A tryptophan in a glycine-rich loop marks this site on methylated-DNA--[protein]-cysteine S-methyltransferase from Hyphomonas. Beside it runs a target helix whose glycines leave backbone exposed, with arginines near both ends.

Target: MFKEWASHFDTPIGRCGLAWTEAGVTGVQLPESDPEQTVARITRHGADLVKEADVPPEIAEVITALKTFLSGGPTSFDGLRLDMDRHSAFDRAAYDALRKVGWGKTVTYGELAATIGRPNGAQAIGLAMGRNSWPVIVPCHRVLGANGWMGGFSAPGGLLTKKELLAREGVYPDSGQLTLFE

Starting minibinder, 67 residues: MISIPEAISDLERAIHKLPHLVGIFIEAAKNNGTFDEEQLEDSKELKEEIIKYIKEIIDLIRFLASQ

This is the structural model for those sequences.
Amino acid sequence: MFKEWASHFDTPIGRCGLAWTEAGVTGVQLPESDPEQTVARITRHGADLVKEADVPPEIAEVITALKTFLSGGPTSFDGLRLDMDRHSAFDRAAYDALRKVGWGKTVTYGELAATIGRPNGAQAIGLAMGRNSWPVIVPCHRVLGANGWMGGFSAPGGLLTKKELLAREGVYPDSGQLTLFE
Amino acid sequence: MISIPEAISDLERAIHKLPHLVGIFIEAAKNNGTFDEEQLEDSKELKEEIIKYIKEIIDLIRFLASQ
């Protein structure tokens, strides 16, 4: 495991965190109820804190992109290196395929599974989405159930719902189940 | 031993994981087709993950209640 660093910064939805190694970004932490818990979560693996002003230029660009995304602006994270060392080969394949689903687009759990050679693997995709370390960058909010079901009820981090993330992108799925599980 | 703020954060995280996992489980249960061996293994993993978070929630509630 490479040396890990982390930073935290304010966004329109609250205090976010970002962690990285020399191999790439290892995690995004969406706001906790308490900003101190955002910091605790993003450093939970022993990352050393770096003030936002002192982060490497490529990390500063990621932070700016996250702030733009969370302000409602169309944003791409194409070409950003992720350090997926903590994830299985299946999860890494799912995340790589999901990263190709752009702003305002969605995919079903079954479609994503088929894309990575597991046509009956919708449950495995669901498990992989629950383990996502990079909410927003790996856009698990864009994965829906086959009948427009939201496929989950909150984005990772708890303060911004999957429905809210999709609405920022102009996507309004039929979500009758969403009202039951929000 | 974890701190109270850590326990609260862990509890909030576990509570947020269950609706997602249970939703996937419910959708799988609505499937009237037969499962192949991979789907059965996926279903076992999903059940184990759900049970894991339920146990964690119980343990965290007991810890916080004892504080």
């Amino acid at each position: 495991m490479f040396k890990e660093w982390a930073s935290h910064f304010d966004t329109p939805i609250g205090r976010c965190g970002l962690a990285w190694t020399e191999a790439g970004v290892t995690g995004v932490q969406l706001p906790e109820s308490d900003p101190e818990q955002t910091v605790a979560r993003i450093t939970r693996h022993g990352a050393d804190l770096v003030k936002e002003a002192d982060v490497p230029p490529e990390i500063a660009e990621v932070i700016t992109a996250l702030k733009t995304f969370l302000s409602g602006g169309p944003t791409s994270f194409d070409g950003l290196r992720l350090d997926m060392d903590r994830h299985s080969a299946f999860d890494r394949a799912a995340y790589d395929a999901l990263r190709k689903v752009g702003w305002g687009k969605t995919v079903t759990y079954g479609e994503l599974a088929a894309t990575i050679g597991r046509p009956n693997g919708a449950q495995a995709i669901g498990l992989a989405m629950g383990r996502n370390s990079w909410p927003v960058i790996v856009p698990c909010h864009r994965v829906l159930g086959a009948n427009g079901w939201m496929g989950g009820f909150s984005a990772p981090g708890g303060l911004l719902t999957k429905k809210e993330l999709l609405a920022r992108e102009g996507v309004y799925p039929d979500s009758g189940q969403l009202t039951l599980f929000e | 031993m974890i701190s109270i703020p850590e326990a609260i954060s862990d509890l909030e995280r576990a509570i947020h994981k269950l609706p997602h996992l249970v939703g996937i489980f419910i959708e799988a249960a609505k499937n009237n087709g037969t499962f192949d061996e991979e789907q059965l293994e996926d279903s076992k993993e999903l059940k184990e993950e759900i049970i894991k978070y339920i146990k964690e929630i119980i343990d965290l509630i007991r810890f916080l209640a004892s504080q």

The binder's first helix reaches that tryptophan, target W149, while its second meets target R118, Q123, L127 and R131. Every structure and outcome here comes from a structural model, so the effects are plausible predictions that no experiment has checked. Each round makes swaps in the working design, the best binder so far, and is judged against it.

## Round 1: Aromatic rings

Problem: Binder H20 lies against target Y109, G126 and G152 and hydrogen-bonds to the G126 backbone. Binder L21 grazes target L127. What does H20F/L21Y do?

Solution: Predicted binding is stronger, and this becomes the working design. F20 rests on target G126 without the hydrogen bond, Y21 covers target L127 and G130, and binder E27 gains contact with target G145 and A146. Flat rings probably suit the glycine surface, though neither swap is tested alone.

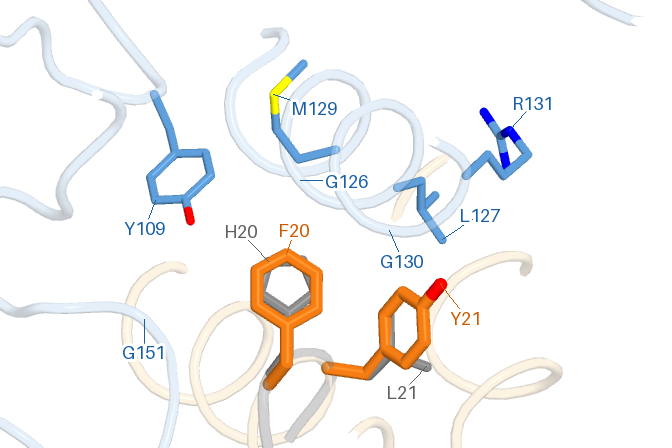
H20F/L21Y beside target Y109, G126, L127 and G130, with old side chains gray, new ones orange and target residues blue. Dashes in these pictures mark polar contacts in a single prediction; only those that persist from model to model count as bonds in the text.

## Round 2: Nonpolar replacements

Problem: Binder Y21 covers target L127 and G130. On the second helix, D42 forms a salt bridge with target R118 and touches Q123 and A124. How does Y21I/D42F fare?

Solution: The predicted loss is large, and the pair is dropped. The model cannot place the binder reliably, so new contacts are unknown. Giving up the tyrosine ring, the salt bridge or both could be responsible.

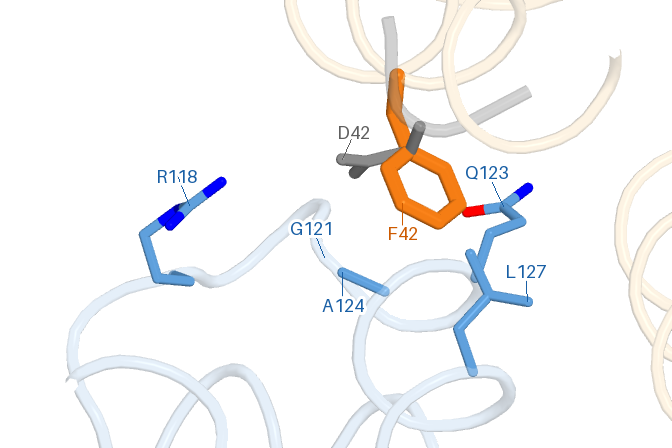
D42F near target R118, Q123 and A124.

## Round 3: Polar for polar

Problem: On the first helix, S9 hydrogen-bonds to target E32 and touches Q37, while binder H16 meets target G157. In the binder's loop, D36 brushes target N120. What follows from S9D/H16N/D36T?

Solution: Predicted binding is much weaker, with no dependable pose, and the working design stands. An aspartate beside target E32 might be repelled, but the three effects cannot be separated.

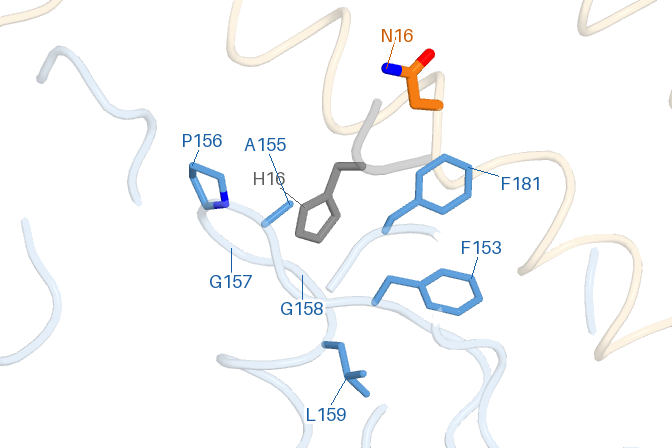
H16N laid onto the earlier design's pose, near target F153, G157 and F181.

## Round 4: Along the second helix

Problem: Binder Q39 rests against target N120, and binder E49 just reaches target L127. Does Q39H/E49D help or hurt?

Solution: It is expected to hurt greatly and is set aside. No trustworthy arrangement emerges. Histidine may fit poorly where a flexible glutamine lay, although the shorter acid could also contribute.

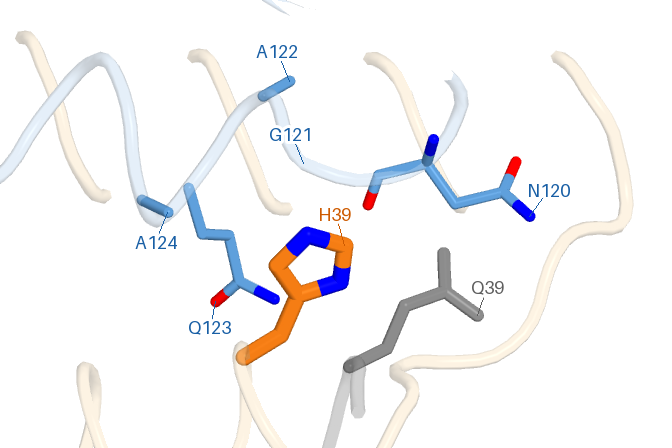
Q39H laid onto the earlier design's pose, near target N120 and Q123.

## Round 5: A charge reversal

Problem: Late in the first helix, E27 touches target G145 and W149 and hydrogen-bonds to the A146 backbone. Binder D36 skims target N120. What happens with E27R/D36S?

Solution: Predicted binding is sharply reduced, so neither swap stays. R27 still meets target W149 and forms a salt bridge with target E182, but the backbone bond is gone. S36 has no lasting contact, and binder I24 leaves target Y109, while binder Y21 gains a hydrogen bond to target G130. Arginine cannot accept a backbone hydrogen bond as glutamate can, which may outweigh the new interactions.

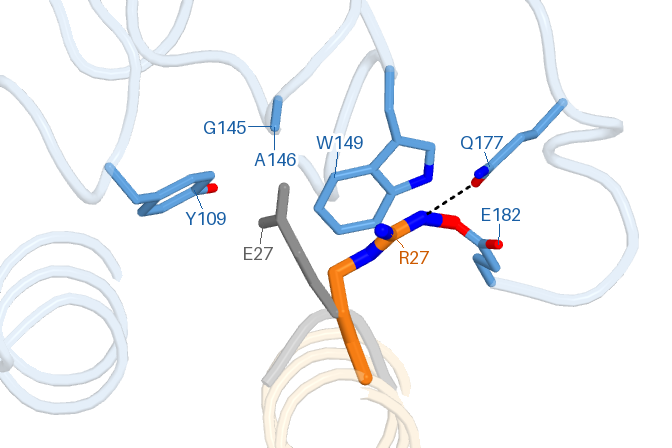
E27R among target G145, A146, W149 and E182.

## Round 6: Both ends of a helix

Problem: At opposite ends of the first helix, P5 lightly touches target D34 and Q37, and A28 sits against target Q123. What should we expect of P5E/A28V?

Solution: The pair is predicted to be harmful and is discarded. E5 grazes target Q37, and V28 still meets target Q123. However, binder I24 and L46 lose contact with that glutamine, and I24 also loses target Y109. The branched valine perhaps props the surfaces apart.

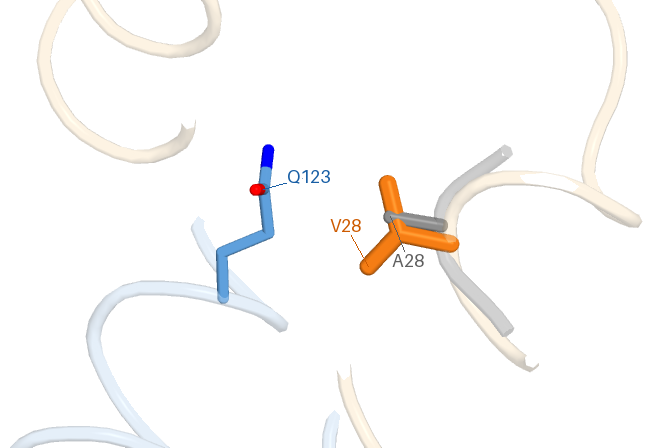
A28V beside target Q123.

## Round 7: Conservative swaps

Problem: On the first helix, E6 brushes target Q37, while I24 nestles among target Y109, Q123, G126 and W149. How does E6D/I24M compare?

Solution: Predicted binding is far weaker, and the working design stays. D6 hydrogen-bonds to target Q37 and M24 keeps isoleucine's partners, but binder E27 loses target G145 and A146. Methionine's different shape may disturb that neighbouring grip, though the contacts only partly explain so large a change.

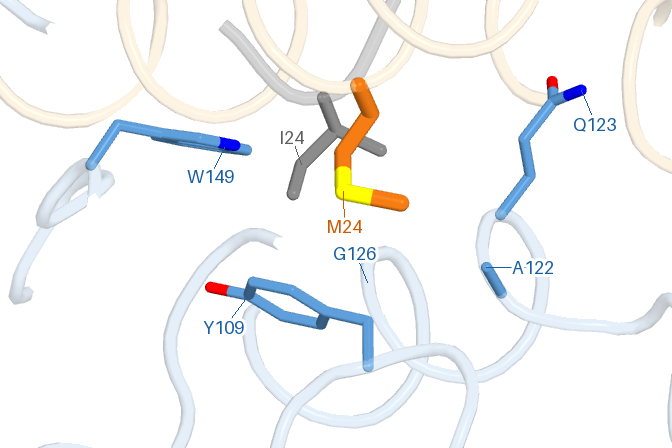
I24M among target Y109, Q123, G126 and W149.

## Round 8: Away from the interface

Problem: L18 and F25 in the first helix and G33 in the binder's loop make no sustained contact with the target. What comes of L18F/F25L/G33P?

Solution: Predicted binding is improved, and all three join the working design. L25 only grazes target Q123, and F18 and P33 have no persistent partner there, so contacts do not explain the gain. Better internal packing or a stiffer loop might.

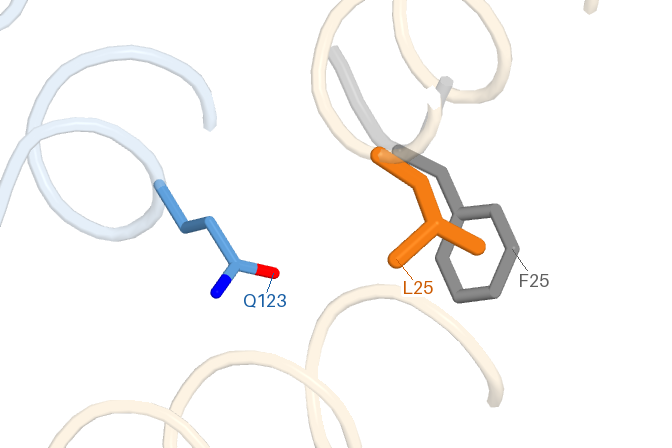
F25L near target Q123.

## Round 9: Peripheral charges

Problem: Binder H16 now skims target F153, while K47 and E48 on the second helix have no regular target partner. Where does H16N/K47I/E48R lead?

Solution: It brings a large predicted loss and is not kept. None of the new side chains settles on the target. Binder S9 loses target E32 and Q37, and binder E12 loses its hydrogen bond to target S33. The first helix may shift, and added positive charge may suit this arginine-rich site poorly.

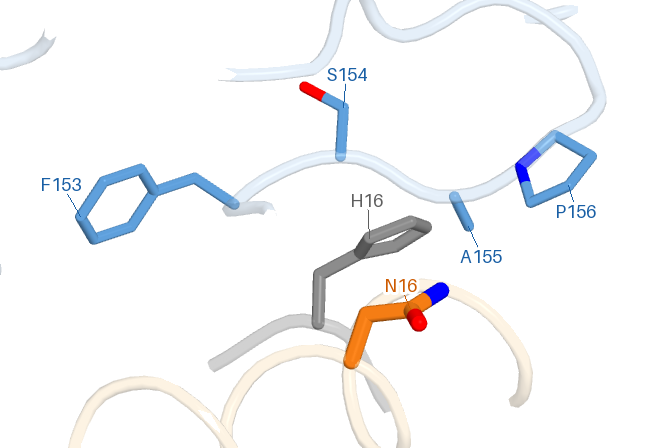
H16N near target F153, S154 and A155.

## Round 10: Positions 9 and 16

Problem: Binder S9 hydrogen-bonds to target E32 and touches Q37, and binder H16 brushes target F153. With binder D36 left alone this time, what does S9D/H16N do?

Solution: Predicted binding is greatly reduced, and the pair is rejected. N16 meets target G158. D9 keeps target Q37 and hydrogen-bonds to S33, but sits near the negative charge of target E32, while binder E12 loses its own bond to S33. Repulsion is a plausible cause, yet that bond also vanishes in round 9, so H16N remains suspect.

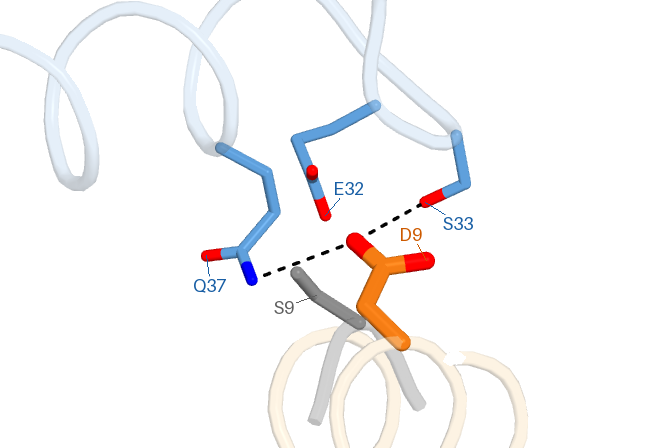
S9D beside target E32, S33 and Q37.

## Round 11: Redistributing bulk

Problem: Along the first helix, P19 leans on target F181, I24 contacts target Y109, Q123, G126 and W149, and N31 just reaches target A146. What is the effect of P19Y/I24S/N31M?

Solution: The set is predicted to be very harmful and is left behind. The binder's placement becomes uncertain. Small, polar serine probably cannot fill isoleucine's space, though the other swaps may share the blame.

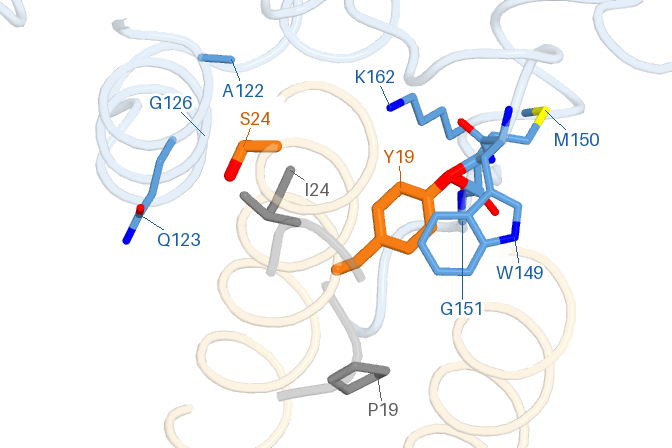
I24S and P19Y with target Q123, G126, W149 and K162.

## Round 12: Aliphatic side chains

Problem: On the first helix, E12 hydrogen-bonds to target S33, and I15 grazes target F181. How does E12L/I15V turn out?

Solution: Predicted binding is much weaker, leaving the working design as it is. L12 only brushes target S33, V15 makes no lasting contact, and binder Q39 loses its backbone hydrogen bond to target Q123. Leucine's side chain cannot bond to a serine hydroxyl, which likely accounts for some of the loss.

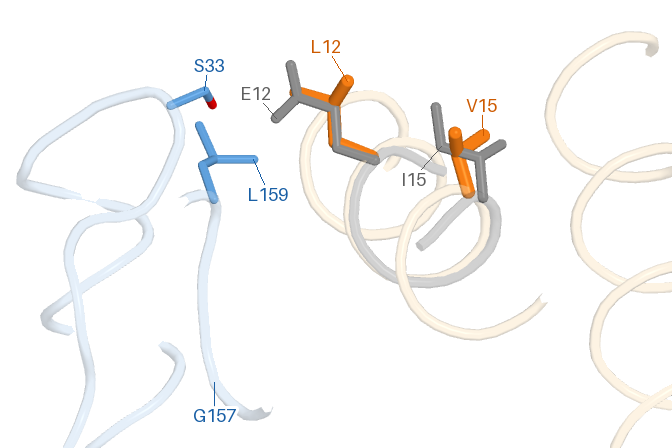
E12L/I15V near target S33, G157 and L159.

## Round 13: One more carbon each

Problem: G23 in the first helix lightly touches target W149, and binder D36 now hydrogen-bonds to target N120. Does G23A/D36E help or hurt?

Solution: It is expected to hurt badly and is dropped. Without a reliable pose, we can only infer that a methyl group crowds the tryptophan or that the longer acid misses its partner.

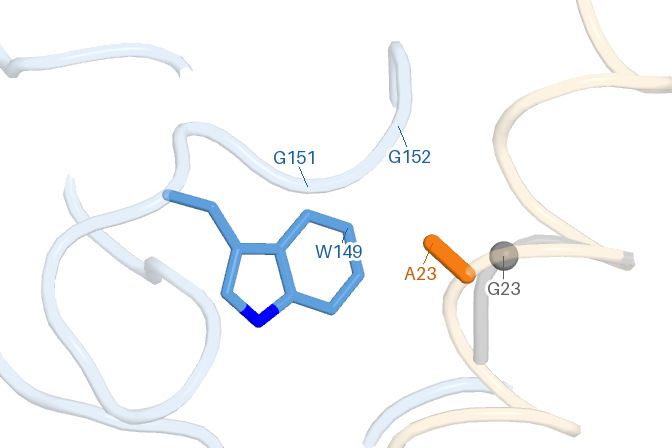
G23A beside target W149, G151 and G152.

## Round 14: Shorter side chains

Problem: Binder I15 skims target F181. Binder Q39 rests on target N120 and hydrogen-bonds through its backbone to target Q123. What does I15V/Q39A bring?

Solution: The result is a large predicted loss with no credible placement, and neither swap is retained. Together with round 4, this suggests that glutamine's side chain matters, but I15V also appears in round 12 and cannot be cleared.

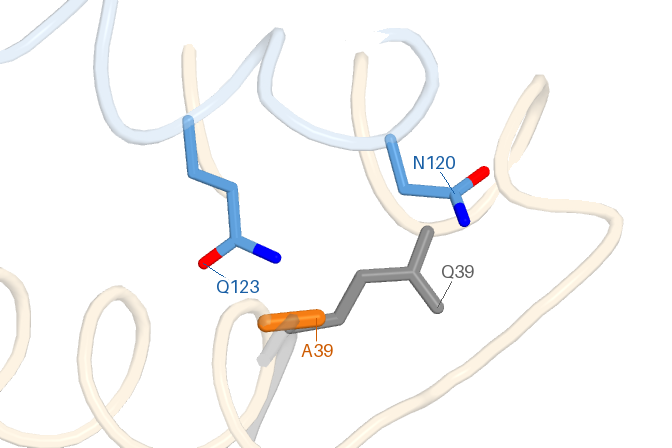
Q39A near target N120 and Q123.

## Round 15: Adding a leucine

Problem: Binder S9 engages target E32 and Q37, binder H16 grazes target F153, and A29, late in the first helix, has no stable target contact. What about S9D/H16N/A29L?

Solution: Predicted binding is weaker, so the working design holds. D9 again meets target S33 and Q37 close to the like-charged E32, N16 brushes target A155 and G158, and L29 finds no steady partner. Binder E12 and S43 lose their hydrogen bonds to target S33 and Q123, respectively. The loss is milder than in round 10, so A29L may compensate somewhat, for reasons the contacts do not show.

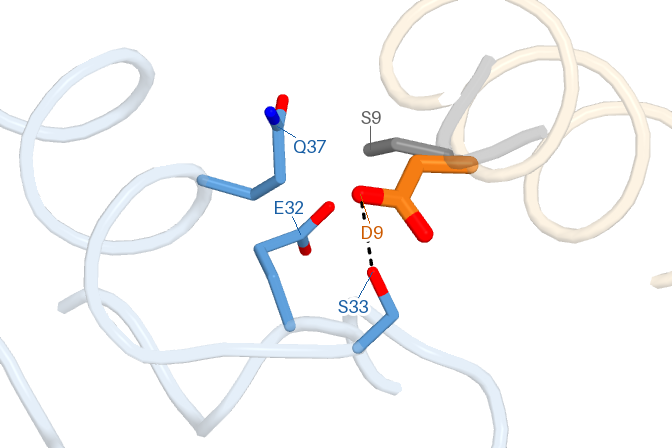
S9D with target E32, S33 and Q37.

## What this target wants

The best design carries L18F/H20F/L21Y/F25L/G33P, from rounds 1 and 8, and its predicted binding is far stronger than the starting binder's.

Final binder: MISIPEAISDLERAIHKFPFYVGILIEAAKNNPTFDEEQLEDSKELKEEIIKYIKEIIDLIRFLASQ

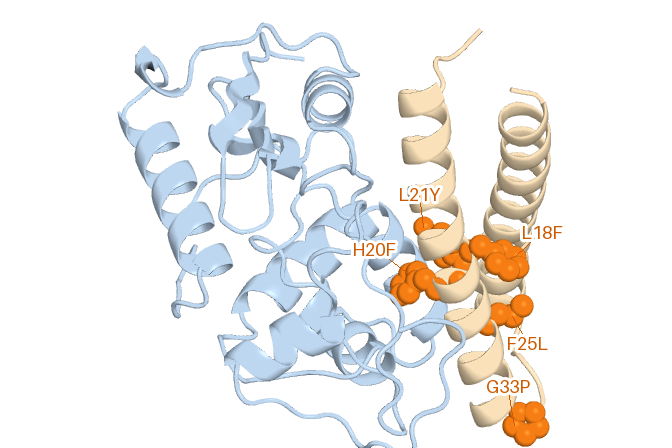
The final complex, with the target pale blue, the binder pale orange and side chains that differ from the start as orange spheres.

At the centre, the predictions favor aromatic rings at binder positions 20 and 21 over target G126, L127 and G130, isoleucine at 24 against target Y109 and W149, and glutamate at 27 reaching the target A146 backbone. Nearby, they favor keeping binder G23 and A28 small.

Around that centre, they favor polar partners: binder S9 and E12 for target E32 and S33, and binder D36, Q39 and S43 for target N120 and Q123. The binder's acids E38, D42 and E45 answer target R118 and R131.

Because swaps come in groups, each preference is an inference. With that caution, the predictions argue against an acid at binder position 9, asparagine at 16, reshaping 24, reversing the charge at 27, and trading hydrogen bonds or salt bridges for nonpolar bulk.